Side-chain replacements in an antibody Fv modelled against quinolinate synthase

A tryptophan on one strand of the target stands out at this site, a broad aromatic side chain within a surface of strands, loops and a helix. The target is quinolinate synthase from Pseudomonadota, possibly a single domain of it, and the binder is an antibody Fv. All structures and outcomes here are computed, and no affinity measurement supports them.

Target sequence: MKTLKQQHEEYLARVKAKGAKTLTFVTPCCGKTVEDMAAHAGETWDTLATCPHCETIYWKVATDSEIVATIPDKAA

Starting design: VH: EVQLVQSGAEVKKPGESLKISCKGSGYSFKVPVMSWVRQMPGKGLEWMGFILLKNSKINYAPSFQGQVTISADKSISTAYLQWSSLKASDTAMYYCARDALDLNGLYIDSWGQGTLVTVSS VL: DIQMTQSPSSLSASVGDRVTITCRASQSIFMGLAWYQQKPGKAPKLLIYADDILQSGVPSRFSGSGSGTDFTLTISSLQPEDFATYYCQQSRSGRLTFGQGTKVEIK

Backbone model:
């Protein structure tokens, strides 16, 4: 059974094999650096993602120049 | 194995309220994101929204915002879909669905059996 | 929101035929496409995710291809159990969207 870290490494290998651009960001949960695919110029990808290191769920926003991840807050 | 079990079919009249449920169960059950999907008779699949079970954060599709309420009780691994005043146009099959937590994006790897809601005079 | 457009809306085919179904996204969703199969009266079933990765237990006659905005589901040799409706779905936006579906019928 593959860990999330192993699955992420395989995903990145596929991304790079297809020639896609990647960026790095620091996770909001455990402070680790994660490499992930950039969005295309003029487009935004904004969805939930899982930290491959600690499995925390965060909201990830990717553009062609940066990836920013934040932990969704529960309304008081 | 993980299973999603939905509440039974409902026959209702316009203006009535309704709350349907979806209970996750399984060996090592952890369902962090649950979606609801509508399928009107003879039509395609429509994503209605999801809820993060950990903190009850909800993300609605625009056409369903304000039309339904998604909620959950994480102590019993159950998600809910609720209407305050049903319309005939709410007649549809409603599926709950588990969104996969992997790193390739959100996709649905497990579906409940569906709850048929019929709203007629 | 990312709109998904499938074509054709329906098709008729014989057992043994090669069938292709296309899905177009309104913006790039590279590595973010899933395909589902739905038989009448049943819940949908995941076939393919991340554009071209076959879900466990899905026959190898199913394949996904494409990238960016244009994607194809291929059934290399149609079997009797493959008559169903097929949906694509994007996962690059947390406001998930499905294509309108493609019904594959027996000729």
């Amino acid at each position: 059974m593959k860990t999330l870290k192993q699955q992420h490494e395989e995903y990145l290998a596929r991304v790079k094999a297809k020639g896609a651009k990647t960026l790095t960001f620091v996770t909001p949960c455990c402070g680790k650096t994660v490499e992930d695919m950039a969005a295309h110029a003029g487009e935004t990808w904004d969805t939930l993602a899982t930290c491959p290191h600690c499995e925390t769920i965060y909201w990830k926003v990717a553009t062609d120049s940066e990836i920013v991840a934040t932990i969704p807050d529960k309304a008081a | 194995e993980v299973q999603l079990v939905q509440s039974g079919a409902e026959v209702k009249k316009p203006g009535e309220s309704l709350k349907i449920s979806c209970k996750g169960s399984g060996y090592s059950f952890k369902v962090p994101v649950m979606s609801w999907v509508r399928q009107m008779p003879g039509k395609g699949l429509e994503w209605m929204g999801f809820i993060l079970l950990k903190n009850s954060k909800i993300n609605y599709a625009p056409s369903f915002q304000g039309q339904v309420t998604i909620s959950a009780d994480k102590s019993i691994s159950t998600a809910y879909l609720q209407w305050s005043s049903l319309k005939a146009s709410d007649t549809a099959m409603y599926y709950c669905a588990r969104d996969a937590l992997d790193l390739n994006g959100l996709y649905i790897d497990s579906w409940g059996q569906g709850t048929l809601v019929t709203v007629s005079s | 929101d990312i709109q998904m457009t499938q074509s054709p809306s329906s098709l008729s085919a014989s057992v043994g035929d090669r069938v292709t179904i296309t899905c177009r996204a309104s913006q790039s969703i590279f590595m973010g496409l899933a395909w589902y199969q739905q038989k009448p009266g049943k819940a949908p079933k995941l076939l393919i995710y991340a554009d071209d990765i076959l879900q466990s237990g899905v026959p190898s006659r199913f394949s996904g291809s494409g990238s960016g905005t244009d994607f194809t589901l291929t059934i290399s040799s149609l079997q009797p159990e493959d008559f169903a409706t097929y949906y694509c779905q994007q996962s690059r936006s947390g406001r998930l969207t499905f294509g309108q579906g493609t019904k594959v019928e027996i000729k």

Binder residues carry the prefix H: for the heavy chain or L: for the light chain, and target residues have no prefix. Numbering is sequential along each chain and follows no antibody scheme.

At the outset, CDR-L1 and CDR-L3 meet that tryptophan, W45, while the heavy chain covers L48, I57 and W59. CDR-H3, CDR-L1 and CDR-L2 share the helix running from L4 to K18. Each trial is made on, and compared with, the current lead, initially the starting design.

Trial 1 makes the replacement L:Q27→L, and the modelled interaction gets weaker. The CDR-L1 glutamine lies against E43 and hydrogen bonds to the T44 backbone. Leucine cannot form that side-chain bond and finds no lasting contact, which suggests that this edge of the site suits a polar group. The hydrogen bond from L:G94 to T47 also goes. The starting design remains the current lead.

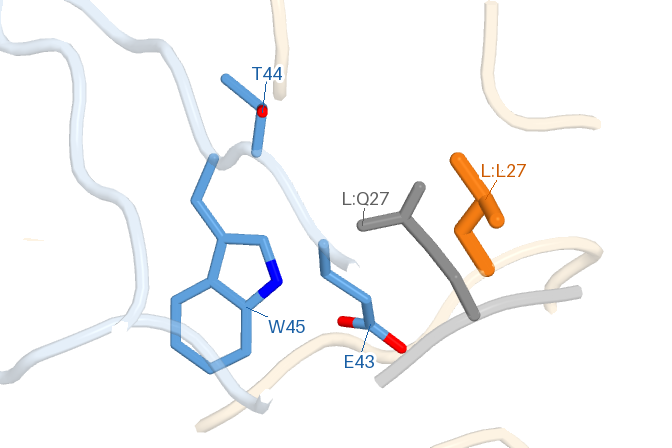
L:Q27→L near target E43, T44 and W45, with the old side chain in gray, the new one in orange and target residues in blue. These views use one predicted model apiece and draw its polar contacts as dashes; the text counts only contacts that most of the models share.

Trial 2 combines H:L103→F + L:M31→L, with a positive predicted effect. In CDR-H3, the leucine touches H8, T50 and P52. Phenylalanine gives up T50 but extends along the helix to L4, Q7 and Y11, and its backbone bonds to K60. In CDR-L1, L:L31 keeps the methionine's contacts with Y11, V15 and K18, though not R14. Broader nonpolar coverage of the helix may explain the gain, but the replacements are not tested separately. Both enter the current lead.

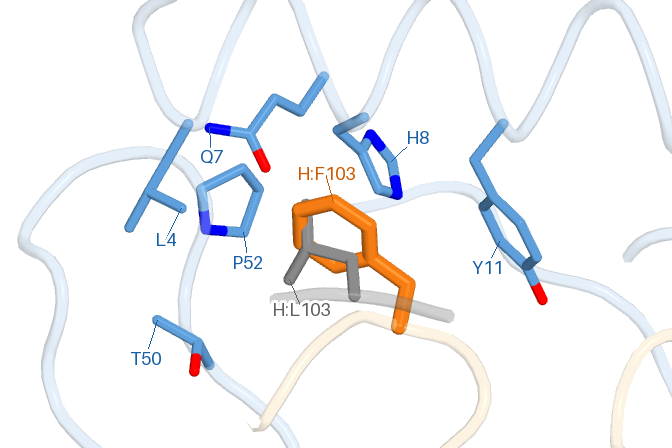
H:L103→F among target L4, Q7, H8, Y11, T50 and P52.

In trial 3, H:L52→F + H:F103→Y weakens the modelled interaction. The CDR-H2 phenylalanine adds I57 and P72 to the leucine's contact with L48. Tyrosine at H:103 retains Q7, H8 and Y11 but loses L4 and P52. Its hydroxyl may fit poorly near those nonpolar residues, although either replacement could be responsible. Neither is kept.

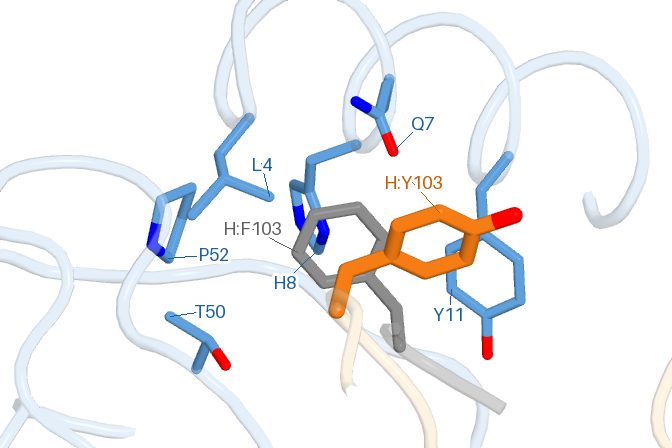
H:F103→Y with target L4, Q7, H8, Y11, T50 and P52.

For trial 4, L:I29→F + L:D52→E, the predicted effect is negative. Phenylalanine turns a glancing contact with W45 into real packing, but neighboring L:Q27 and L:S28 lose contacts with T44 and H40. In CDR-L2, glutamate loses the aspartate's salt bridge to R14 and only grazes K18. The charge is the same, so side-chain length or a shift of the loops may matter. The current lead stands.

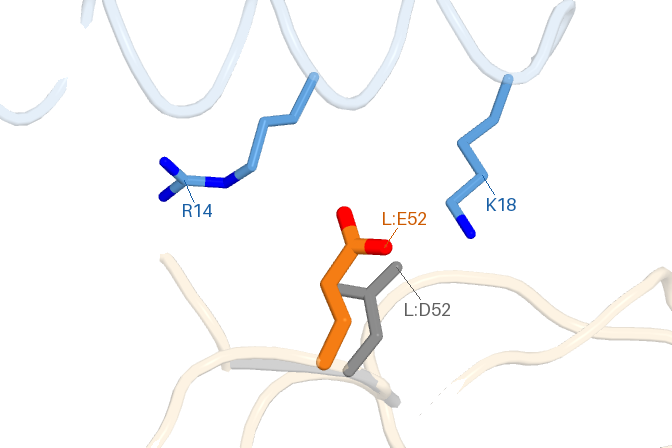
L:D52→E beside target R14 and K18.

Trial 5 tests H:L101→V alone, and the modelled interaction gets stronger. Valine preserves the leucine's packing against L48, A49 and I57, while the backbones of H:V101 and H:D102 gain hydrogen bonds to T50. H:V33 also picks up L48, and H:F50 picks up W59. A shorter, β-branched side chain plausibly lets CDR-H3 settle against the target strand in an extended conformation. The valine joins the current lead.

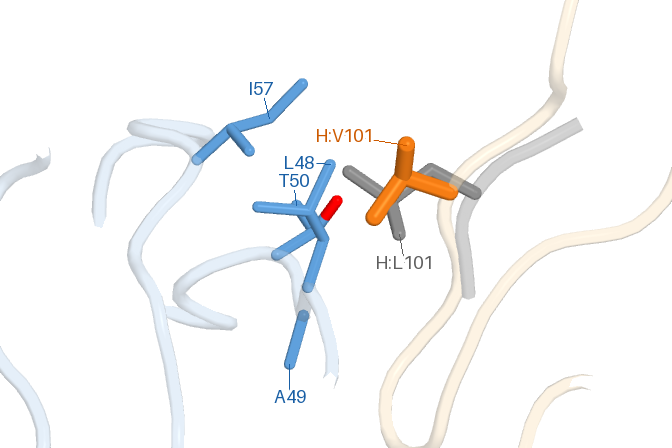
H:L101→V next to target L48, A49, T50 and I57.

Trial 6 introduces H:F50→V + H:L52→F + H:G105→Y + L:F30→Q and gives a weaker modelled interaction. Valine at H:50 no longer reaches L48 or W59. Tyrosine at H:105 gains Y11 and R14 but forfeits the glycine's backbone bond to L48, and the H:D102 bond to T50 disappears too. H:F52 adds I57, while L:Q30 adds K18 and W45 to the existing M37 contact. The losses along the strands may outweigh these additions, and the set is dropped.

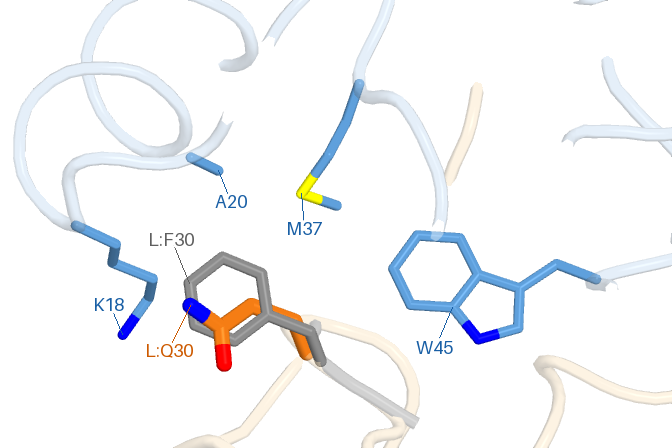
L:F30→Q among target K18, A20, M37 and W45.

With H:N55→W + H:S56→Y + L:S91→Q + L:R95→K in trial 7, the modelled interaction is essentially unchanged. Tryptophan trades the asparagine's hydrogen bond to the P72 backbone for packing on I71, P72 and D73. L:Q91 adds a hydrogen bond to T47, whereas H:Y56 and L:K95 have no settled partner. The added bulk brings no net benefit, and none of these replacements is carried forward.

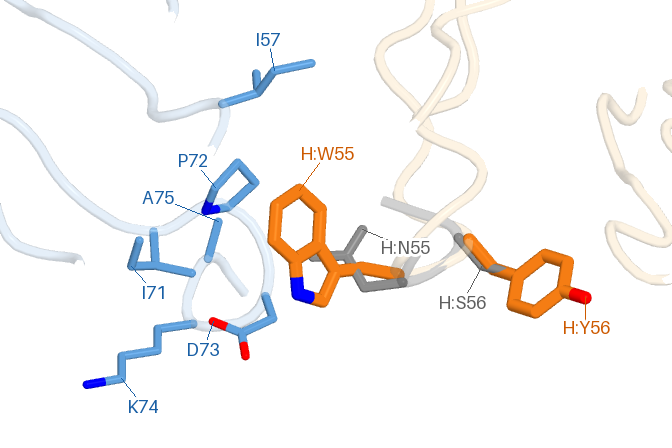
H:N55→W + H:S56→Y near target I57 and the stretch from I71 to A75.

The predicted effect of trial 8, H:N55→R + L:R92→Q, is neutral. H:R55 rests on I71 and gives up the bond to P72. In CDR-L3, glutamine preserves the packing on W45 and the backbone bond to D46 while removing a positive charge near K60. Any relief of repulsion is apparently small or offset, so the current lead stays.

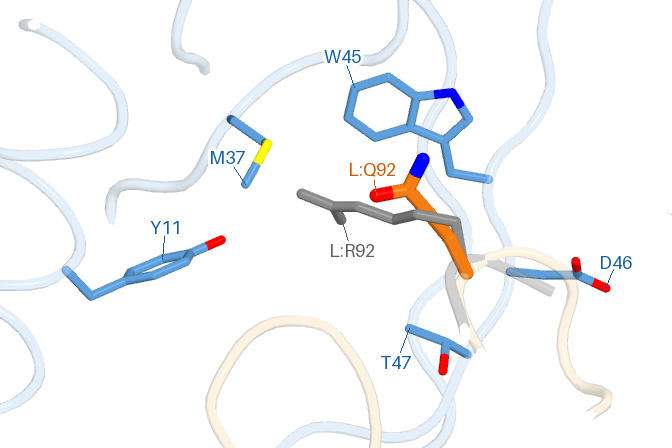
L:R92→Q with target Y11, M37, W45, D46 and T47.

Trial 9, H:I58→T, leaves the modelled interaction about the same. Neither side chain at this CDR-H2 position makes steady contact with the target, which probably explains the indifference. Isoleucine is retained.

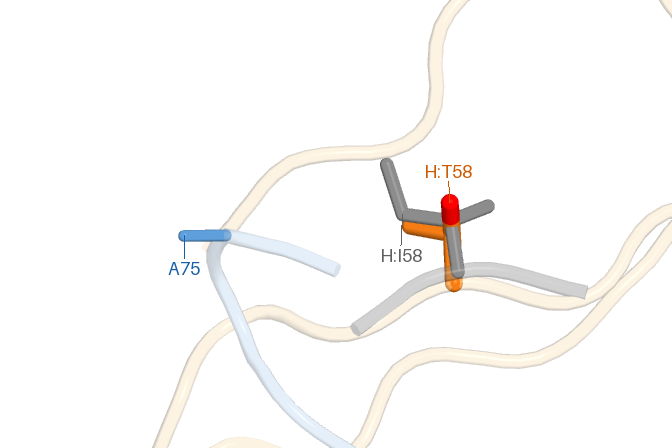
H:I58→T shown with target A75.

Trial 10 applies H:F50→I + H:V101→Y + H:L106→I + L:L31→H, and the modelled interaction becomes far weaker. H:I50 loses W59 and scarcely reaches L48. H:Y101 loses A49, and although H:I106 still touches L48, CDR-H3 sheds the backbone bonds from H:D102 to T50, H:F103 to K60 and H:G105 to L48. L:H31 exchanges K18 for M37 and a hydrogen bond to R14. Disturbed seating of CDR-H3 is a likely cause, though no single replacement can be blamed. All are discarded.

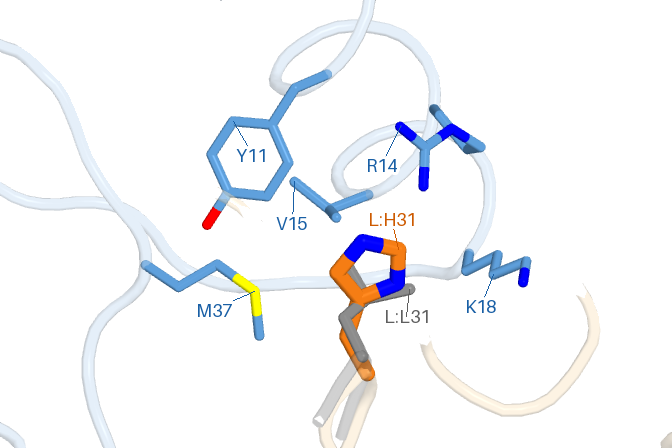
L:L31→H among target Y11, R14, V15, K18 and M37.

In trial 11, H:L52→K + H:G105→K + L:R92→K + L:S93→F has a strongly negative predicted effect. The complex cannot be placed reliably, so there are no new contacts to interpret. One lysine replaces a leucine lying on nonpolar L48 and P72, and another replaces the glycine paired with the L48 backbone. Charge and bulk could be costly at either place, but that is conjecture. The current lead is unaffected.

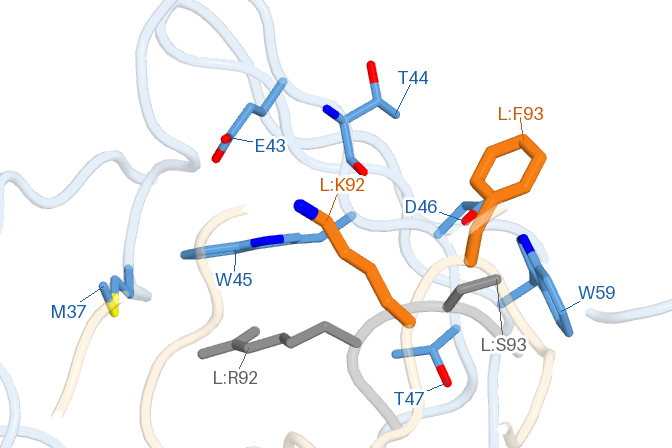
L:R92→K + L:S93→F, laid onto the earlier design's pose, near target M37, E43 to T47 and W59.

H:N55→V + H:I58→W, in trial 12, produces no appreciable change in the modelled interaction. Valine loses the hydrogen bond to P72, and tryptophan, like the isoleucine before it, stays clear of the target. That bond therefore seems dispensable. The pair is not adopted.

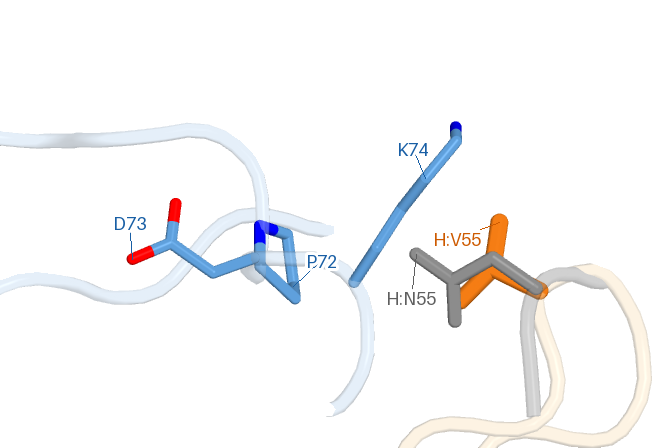
H:N55→V beside target P72, D73 and K74.

Trial 13 pairs H:N55→T + H:F103→S, and the predicted effect is roughly neutral. H:T55 makes no steady contact. H:S103 loses the ring's packing on L4, Q7, Y11 and P52, but hydrogen bonds to H8 and keeps the backbone bond to K60. H:G105 and H:L106 also lose their contacts with L48. The contacts do not readily explain why so much loss is tolerated, but an aromatic ring at H:103 appears not to be essential. The current lead keeps its phenylalanine.

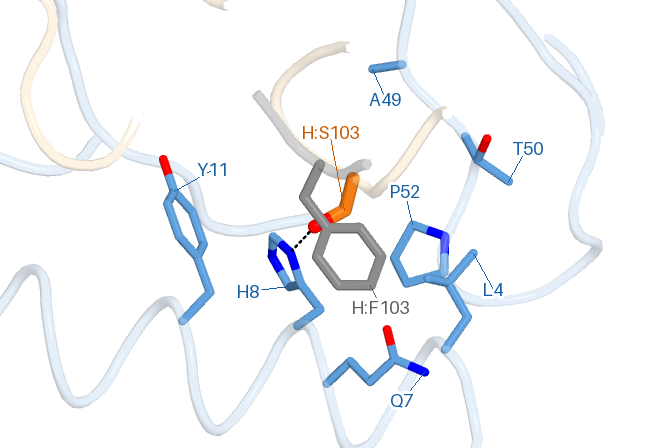
H:F103→S among target L4, Q7, H8, Y11, A49, T50 and P52.

After L:G94→D in trial 14, the modelled interaction is much as before. The CDR-L3 aspartate keeps the backbone pairing with D46, adds further hydrogen bonding there and touches W59. It also places a negative charge beside that of D46, which may cancel the gains. Glycine stays.

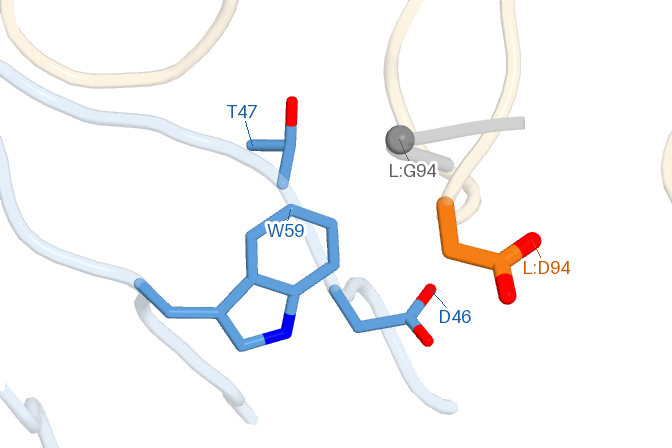
L:G94→D near target D46, T47 and W59.

Trial 15 brings together H:L52→Y + H:K57→F + H:D102→T + L:S93→T, and the predicted effect is positive. In CDR-H2, tyrosine moves from L48 to I57 while keeping P72. H:F57 adds W59 to the lysine's contact with P72, as H:F50 lets go of W59. H:T102 extends the hydrogen bonding to T50, and L:T93 packs against W45, where serine only brushed D46 and T47. Elsewhere, L:D51 gains a salt bridge to K18 and L:S28 loses its bonds to E43. Aromatic coverage of the nonpolar patch and closer strand contact may both contribute, but their shares are unresolved. The whole set is adopted.

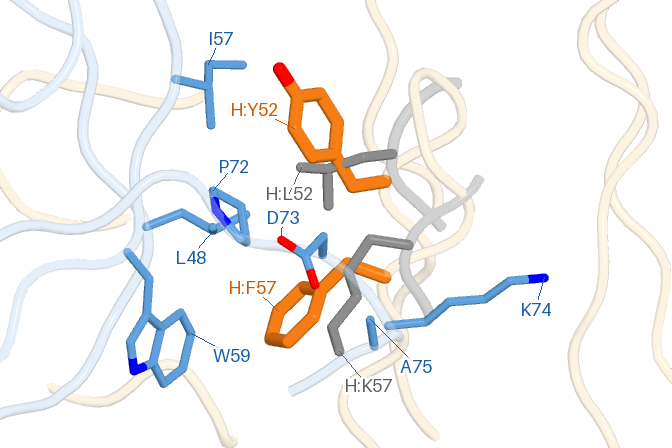
H:K57→F + H:L52→Y with target L48, I57, W59 and P72 to A75.

The best design overall carries H:L52→Y + H:K57→F + H:L101→V + H:D102→T + H:L103→F + L:M31→L + L:S93→T. Its modelled interaction is far stronger than that of the starting design, and its interface is predicted with confidence.

Final design: VH: EVQLVQSGAEVKKPGESLKISCKGSGYSFKVPVMSWVRQMPGKGLEWMGFIYLKNSFINYAPSFQGQVTISADKSISTAYLQWSSLKASDTAMYYCARDAVTFNGLYIDSWGQGTLVTVSS VL: DIQMTQSPSSLSASVGDRVTITCRASQSIFLGLAWYQQKPGKAPKLLIYADDILQSGVPSRFSGSGSGTDFTLTISSLQPEDFATYYCQQSRTGRLTFGQGTKVEIK

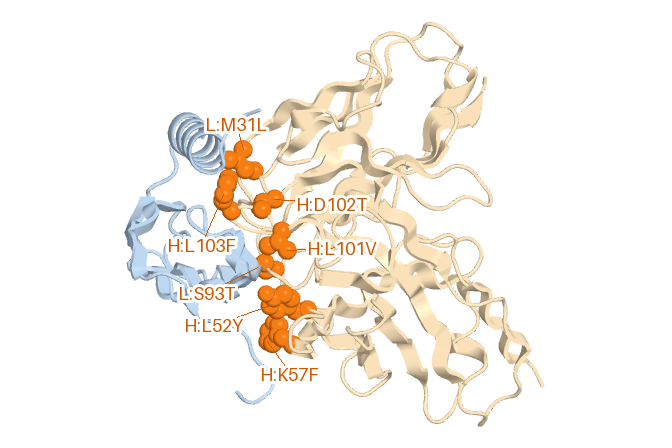
The whole final complex, with the target in pale blue, the binder in pale orange and the side chains that differ from the start as orange spheres.

The predictions favor a binder whose CDR-H3 lies close along the strand from L48 to T50, bonding through its backbone. Compact, nonpolar valine at H:101 has the most direct support, accompanied by threonine at H:102 and glycine at H:105. They also favor aromatic side chains at H:50, H:52 and H:57 over L48, I57, W59 and P72, although these are only tested in combinations, and phenylalanine at H:52 appears only in weaker variants. Against the helix, the preferred design places phenylalanine at H:103 and leucine at L:31, with serine apparently tolerated at H:103. Aspartates at L:51 and L:52 complement K18 and R14, a polar L:27 suits the E43 and T44 edge, and L:R92 and L:T93 cover W45.

H:55 and H:58 accept varied side chains with little predicted consequence. The replacements to avoid are leucine at L:27 and, on the less certain evidence of combined trials, smaller aliphatic residues at H:50, bulk at H:101 or H:105, lysine at H:52 and glutamate at L:52.